# Nanobody designs against a Rieske (2Fe-2S) protein

Target, a Rieske (2Fe-2S) protein from the Bacteroidota/Chlorobiota group: MMNEATQKLCKVTELHESEGKRFIVNGEDIAVFKVGEKIHAIGNICPHQHAAAIYTGFIEDGHVYCPIHGWRFDLETGQKDSGNRGLKIYPVEIKNGHVWVTVENEEPHWKW

Starting nanobody, numbered sequentially: EVQLVESGGGLVQAGGSLRLSCVASGINLSKYMMAWYRQPPGNERDWVATIIREFTYYADSVKGRFTVSRDNAKNTLYLQMNSLEPEDTATYYCWDARGKIWGQGTLVTVSS

Folding the sequences together gives this model.
Amino acid sequence: MMNEATQKLCKVTELHESEGKRFIVNGEDIAVFKVGEKIHAIGNICPHQHAAAIYTGFIEDGHVYCPIHGWRFDLETGQKDSGNRGLKIYPVEIKNGHVWVTVENEEPHWKW
Amino acid sequence: EVQLVESGGGLVQAGGSLRLSCVASGINLSKYMMAWYRQPPGNERDWVATIIREFTYYADSVKGRFTVSRDNAKNTLYLQMNSLEPEDTATYYCWDARGKIWGQGTLVTVSS
Repeated sequence: MMNEATQKLCKVTELHESEGKRFIVNGEDIAVFKVGEKIHAIGNICPHQHAAAIYTGFIEDGHVYCPIHGWRFDLETGQKDSGNRGLKIYPVEIKNGHVWVTVENEEPHWKW
Repeated sequence: EVQLVESGGGLVQAGGSLRLSCVASGINLSKYMMAWYRQPPGNERDWVATIIREFTYYADSVKGRFTVSRDNAKNTLYLQMNSLEPEDTATYYCWDARGKIWGQGTLVTVSS
């Protein structure tokens, strides 16, 4: 069984510069941002209060700021500035003008 | 040059209300993440409320009592504080996430 779920999210043109869009993909709450020519998919649940708020956050210098307490996360790595309590990063592809995200199937099924 | 100027602080009795203002110059508040923080005497600065686009967020300690809003025509951020408690005594700061700029603060003292 292939351990990957690649799903179509939206057209690239539906993403606006530095403005997040929220998707639920296979139970994963995902925030998607377009920053310049790059599209990022990052976990949407802010670990501070476990709130689904990252997609409303502010983008600056390759980071997203959670609106709840101003924690910031690297869009490339998901890491918080202090190196722990990061957010998951999801692989993204652009195919025929559409954004696709890869969500790993629950690793526990085959790693148990 | 971006400047943030808070006003509206003062001495008020418990159960009272105050409306704080933060006038911005050099930026357009309409799409930026703006926040209120407060620093009680001798304590660390605490997050109070955030507004970004149409979304608002509040610390649990102020939820239901405080309302953050803005007037884009006046380029002004507001914090309406109702049912004030002595624990709300602090210097209140307006914060601009993009410029990482703080205002000078306005002191709120709530007497019992």

All structures and binding effects were predicted computationally, not measured.

## 1. Y57->H

Binder Y57, in CDR2, packed against target A53, P67 and I68 and hydrogen-bonded to T56. Histidine here was predicted to be neutral and was not kept. It preserved those contacts, suggesting that a smaller polar ring could do the same job, although binder R53 lost its salt bridge with target E19.

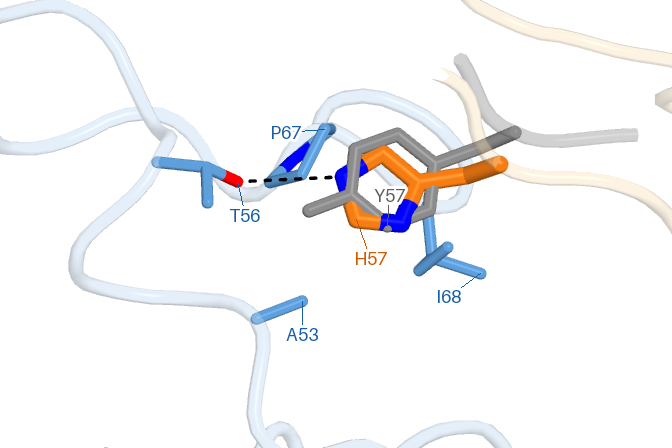
Y57->H beside target A53, T56, P67 and I68, with the old side chain gray, the new one orange and the target blue. Dashes in these pictures mark polar contacts in a single prediction; the text goes by what most predictions agree on, which may be fewer bonds.

## 2. K100->W

In the binder's CDR3, K100 lay near the like charge of target R72. The predicted effect of tryptophan was neutral, so the starting design remained the running best. W100 found no steady partner, and removing the possible repulsion brought no net benefit.

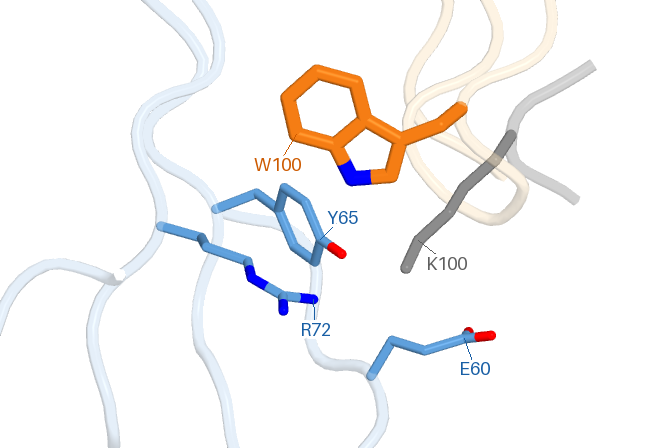
K100->W with target E60, Y65 and R72.

## 3. Y57->N

Asparagine replaced the binder ring that lay against target A53, P67 and I68 and bonded to T56. This was predicted to be strongly deleterious and was dropped. No reliable pose emerged, probably because a small amide could not cover the largely nonpolar patch.

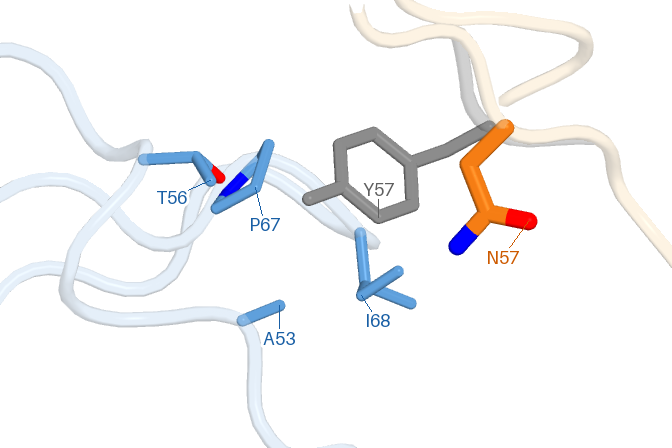
Y57->N overlaid on the earlier pose, with target A53, T56, P67 and I68.

## 4. T50->I

Binder T50, in CDR2, packed on target P67 and hydrogen-bonded to its backbone. Isoleucine was predicted to be strongly deleterious and was rejected. The variant could not be docked with confidence, plausibly because it lost the hydroxyl and added bulk at a close contact.

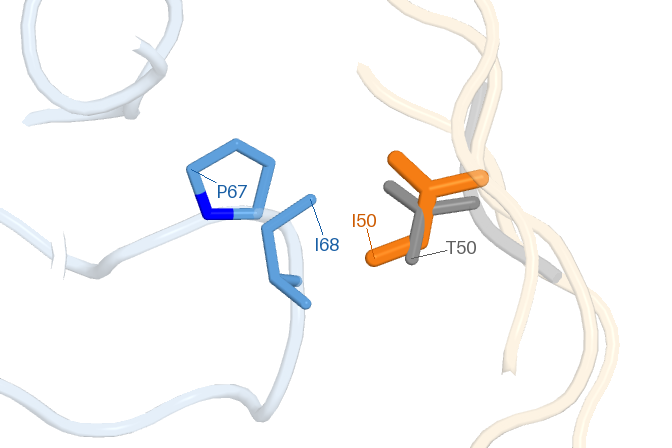
T50->I beside target P67 and I68.

## 5. N28->D and Y32->T

Neither of these binder CDR1 residues had a steady target contact. Together the edits were predicted to be beneficial, and the variant became the running best. D28 still made no steady contact and T32 only grazed target F58, so the contacts did not explain the gain or single out either edit.

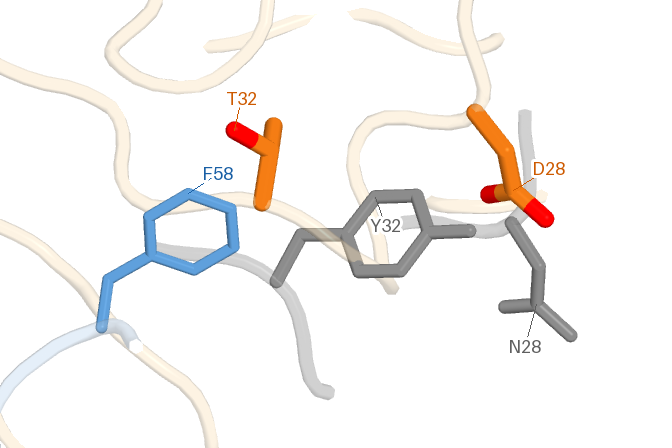
Y32->T and N28->D, with target F58.

## 6. Y57->W

In the running best, binder Y57 touched target A53, T56, P67 and I68, with a hydrogen bond to T56. Tryptophan, predicted to be beneficial, was carried forward. It kept the bond and the packing on A53, T56 and P67. Although it added no partners, its broader ring probably covered the patch better.

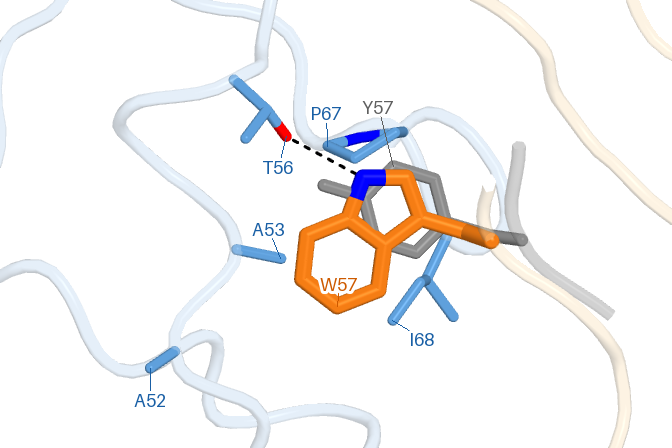
Y57->W among target A52, A53, T56, P67 and I68.

## 7. R53->H and R98->K

Binder R53 in CDR2 rested on target E19, and binder R98 in CDR3 on target F58. The prediction for the pair was strongly deleterious, leaving the running best unchanged. H53 had no steady contact, K98 packed on target E60 instead of F58, and binder I52 lost target G57. The reach of either arginine may have mattered.

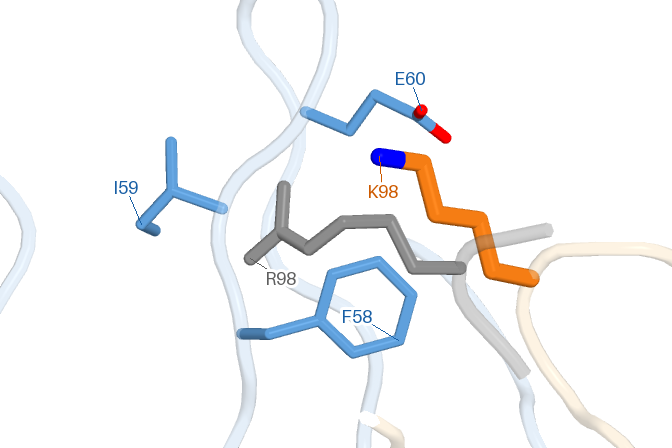
R98->K with target F58, I59 and E60.

## 8. A97->T

Binder A97, in CDR3, only brushed target F58. On this background, threonine was predicted to be strongly deleterious and was not adopted. There was no trustworthy pose, and alanine's slight contact offered little explanation for so large an effect.

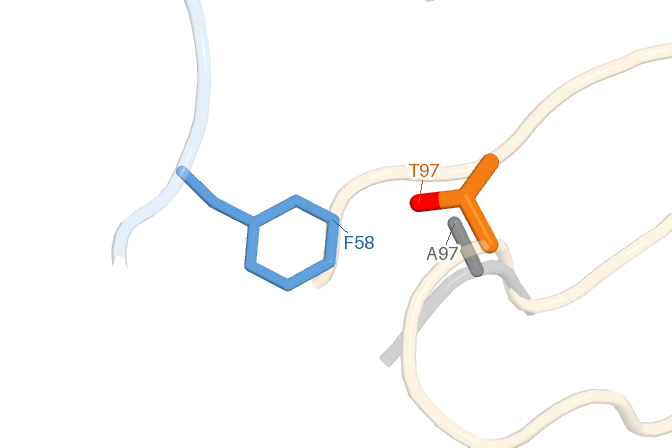
A97->T overlaid on the earlier pose, beside target F58.

## 9. I52->V

In CDR2, binder I52 lay across target T56, G57 and F58. Shortening it to valine was predicted to be beneficial, giving a new running best. V52 kept only F58, but binder R53 gained a hydrogen bond to the target G57 backbone, and binder W95 and R98 reached target G70 and E60, respectively. The smaller side chain may have let its neighbors settle closer.

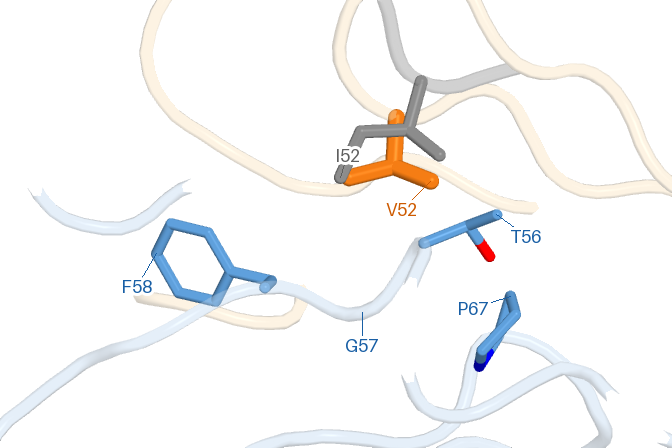
I52->V with target T56, G57, F58 and P67.

## 10. W57->F

Binder W57 now packed on target A53, T56, P67 and I68 and hydrogen-bonded to T56. Phenylalanine was predicted to be deleterious, so tryptophan stayed. F57 lost I68 and the hydrogen bond, consistent with a smaller ring lacking a donor, although binder R53 gained a bond to the target T56 backbone.

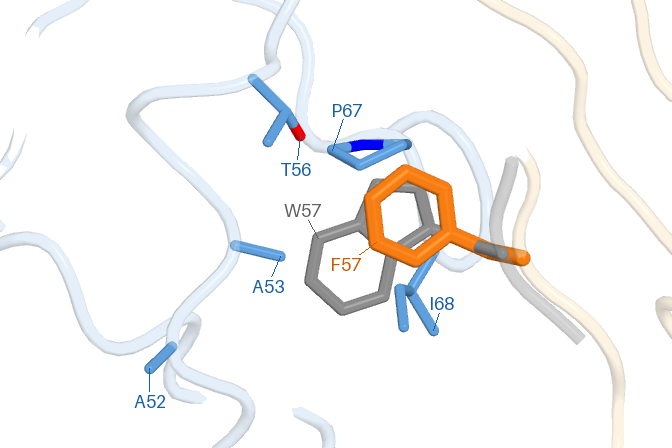
W57->F among target A52, A53, T56, P67 and I68.

## 11. W57->Y

This edit restored the binder's original tyrosine where tryptophan contacted target A53, T56, P67 and I68. The reversion was predicted to be deleterious and was discarded. Y57 kept those partners and the T56 bond, but binder V52, R53 and W95 lost contacts with target F58, G57 and G70, respectively. The larger ring may have helped seat the surrounding interface.

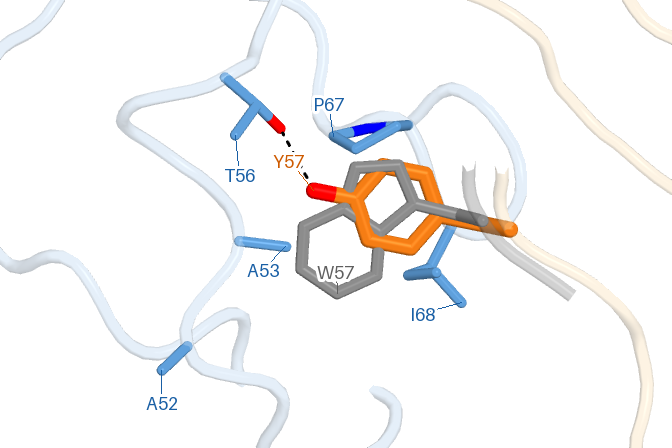
W57->Y among target A52, A53, T56, P67 and I68.

## 12. A97->T, G99->S and K100->Q

In the binder's CDR3, A97 grazed target F58 and Y65, G99 had no steady contact, and K100 hydrogen-bonded to target Y65 while lying near R72. The combination was predicted to be beneficial and became the running best.

T97 packed on both aromatic rings, S99 had no steady partner, and Q100 lightly touched Y65. Fuller packing and relief of charge repulsion may have outweighed the lost contacts, including those of binder Y37 and W95 with target H69 and G70. No edit could be credited alone, and the contrast with variant 8 suggested that T97 depended on the accompanying edits or on V52.

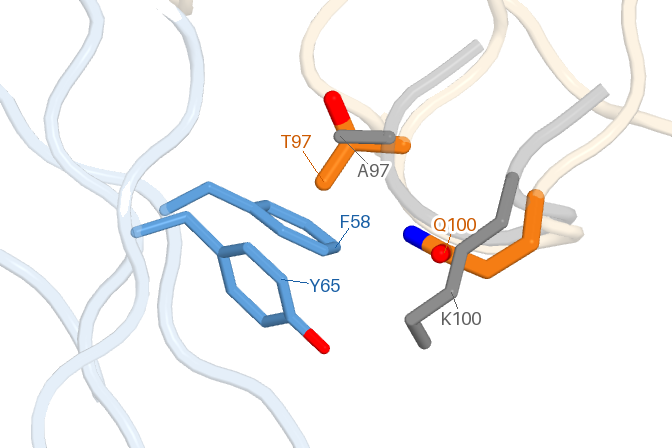
A97->T and K100->Q beside target F58 and Y65.

## 13. K31->R, T32->S and W57->I

Binder K31 and T32 in CDR1 skimmed target F58, while binder W57 covered target A53, T56, P67 and I68. This set was predicted to be strongly deleterious and was rejected. The pose shifted: R31 and S32 had no steady contacts, I57 kept only A53, and binder M33 and W47 lost part of their packing. Removing the ring was a likely, though not isolated, cause.

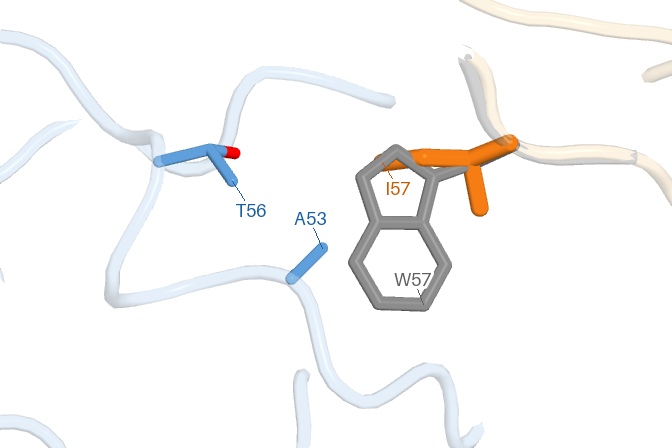
W57->I with target A53 and T56, the old binder overlaid on the new pose.

## 14. W57->T

Threonine alone replaced binder W57, which spanned target A53, T56, P67 and I68 and bonded to T56. With a strongly deleterious prediction, the edit was dropped. No dependable pose was found, suggesting, as with asparagine, that hydrogen-bonding ability could not replace an aromatic surface.

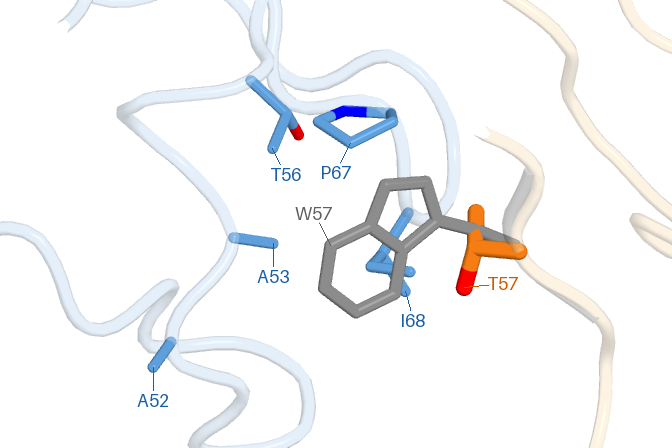
W57->T overlaid on the earlier pose, with target A52, A53, T56, P67 and I68.

## 15. T50->I

Binder T50 still packed on target P67 and bonded to its backbone when isoleucine was tried on the current background. It was again predicted to be strongly deleterious and was not kept. The pose was uncertain here too, supporting a need for threonine's hydroxyl, compact shape or both.

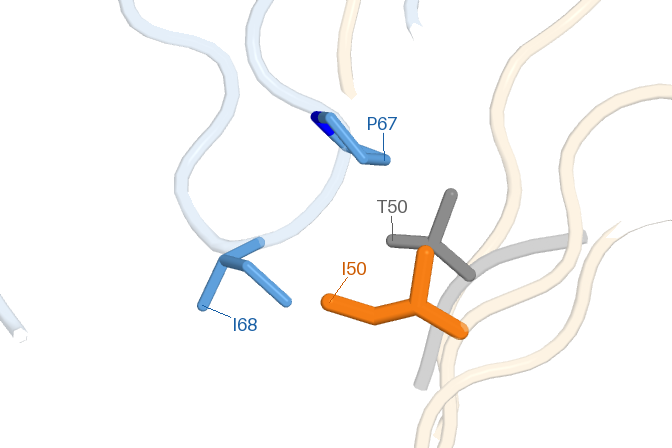
T50->I beside target P67 and I68.

## 16. T50->S and R98->Y

Binder T50 held the target P67 backbone, while binder R98 packed on target F58 and E60 and formed a salt bridge with E60. The two edits were predicted to be strongly deleterious, and the running best stood. No convincing pose remained. Serine retained a hydroxyl but lacked the methyl, and tyrosine could not form the salt bridge; either loss could have contributed.

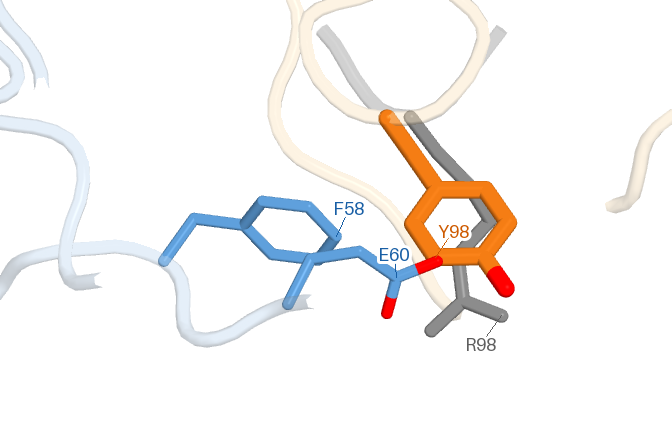
R98->Y overlaid on the earlier pose, with target F58 and E60.

## 17. F55->I, R98->S and Q100->D

Binder F55 in CDR2 lay against target Y55 and T56, binder R98 engaged target F58 and E60, and binder Q100 grazed target Y65. The variant was predicted to be strongly deleterious and was set aside. Its pose was unreliable, perhaps because aromatic packing and a salt bridge were removed together.

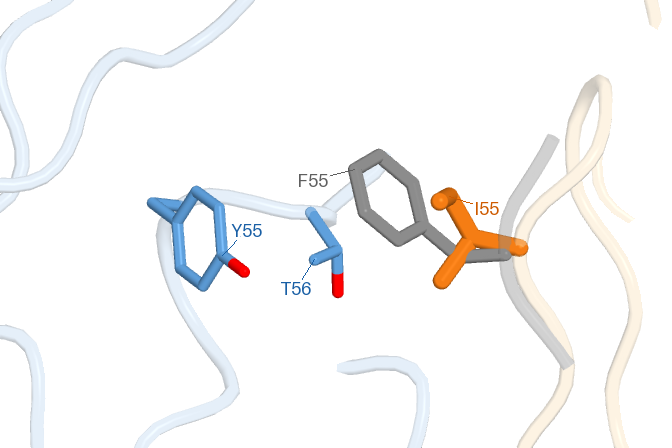
F55->I overlaid on the earlier pose, with target Y55 and T56.

## 18. M33->I and W57->I

Binder M33 in CDR1 reached target F58, Y65, C66 and P67, and binder W57 covered target A53, T56, P67 and I68. Two isoleucines were predicted to be strongly deleterious and were not retained. The model gave no confident placement. Losing the ring could have been enough, so the effect of replacing the flexible methionine remained unresolved.

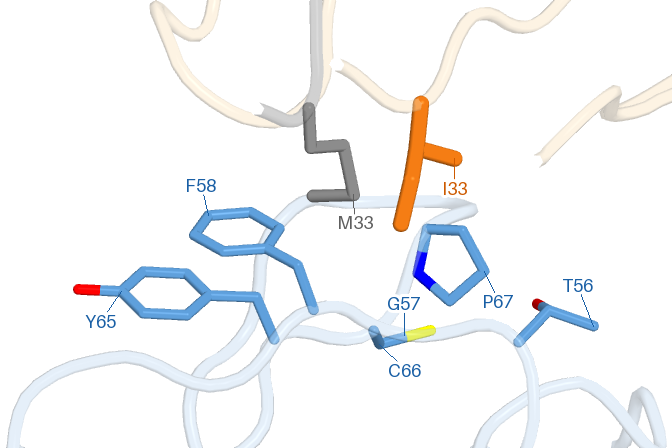
M33->I with target T56, G57, F58, Y65, C66 and P67.

## The best design and what the target favors

Variant 12 was the best overall, carrying N28->D, Y32->T, I52->V, Y57->W, A97->T, G99->S and K100->Q. It had a confidently modelled interface and was predicted to bind far better than the start.

Its sequence: EVQLVESGGGLVQAGGSLRLSCVASGIDLSKTMMAWYRQPPGNERDWVATIVREFTWYADSVKGRFTVSRDNAKNTLYLQMNSLEPEDTATYYCWDTRSQIWGQGTLVTVSS

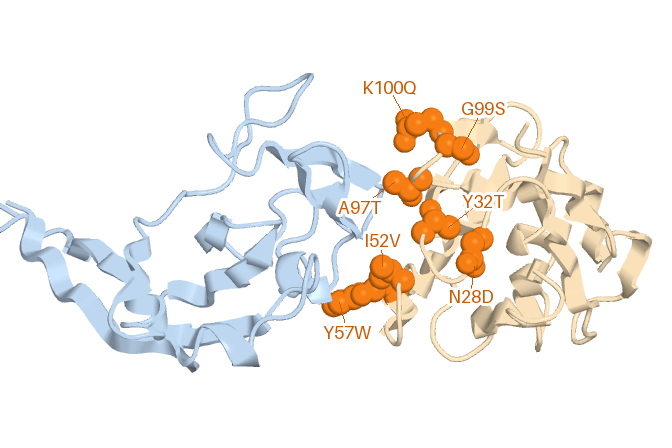
The final complex, with the target pale blue, the binder pale orange and side chains that differ from the start as orange spheres.

The predictions favored a large aromatic ring with a hydrogen-bond donor at binder position 57, ideally tryptophan, against target A53, T56, P67 and I68. They also favored threonine at binder 50, bonded to the target P67 backbone, and valine over isoleucine at binder 52.

Around target F58 and Y65, the favored design used binder M33 and T97, with R98 bridging from F58 to target E60. Binder W47 packed on target I68 and H69, binder F55 on target Y55 and T56, and binder R53 engaged target E19 and the G57 backbone. Support for these residues came from contacts and combined edits, without single edits establishing each as optimal.

The predictions argued against non-aromatic residues at binder 57, isoleucine at 50, and introducing T97 without its accompanying changes. Every variant that replaced binder R98 also fared much worse, though always alongside other edits.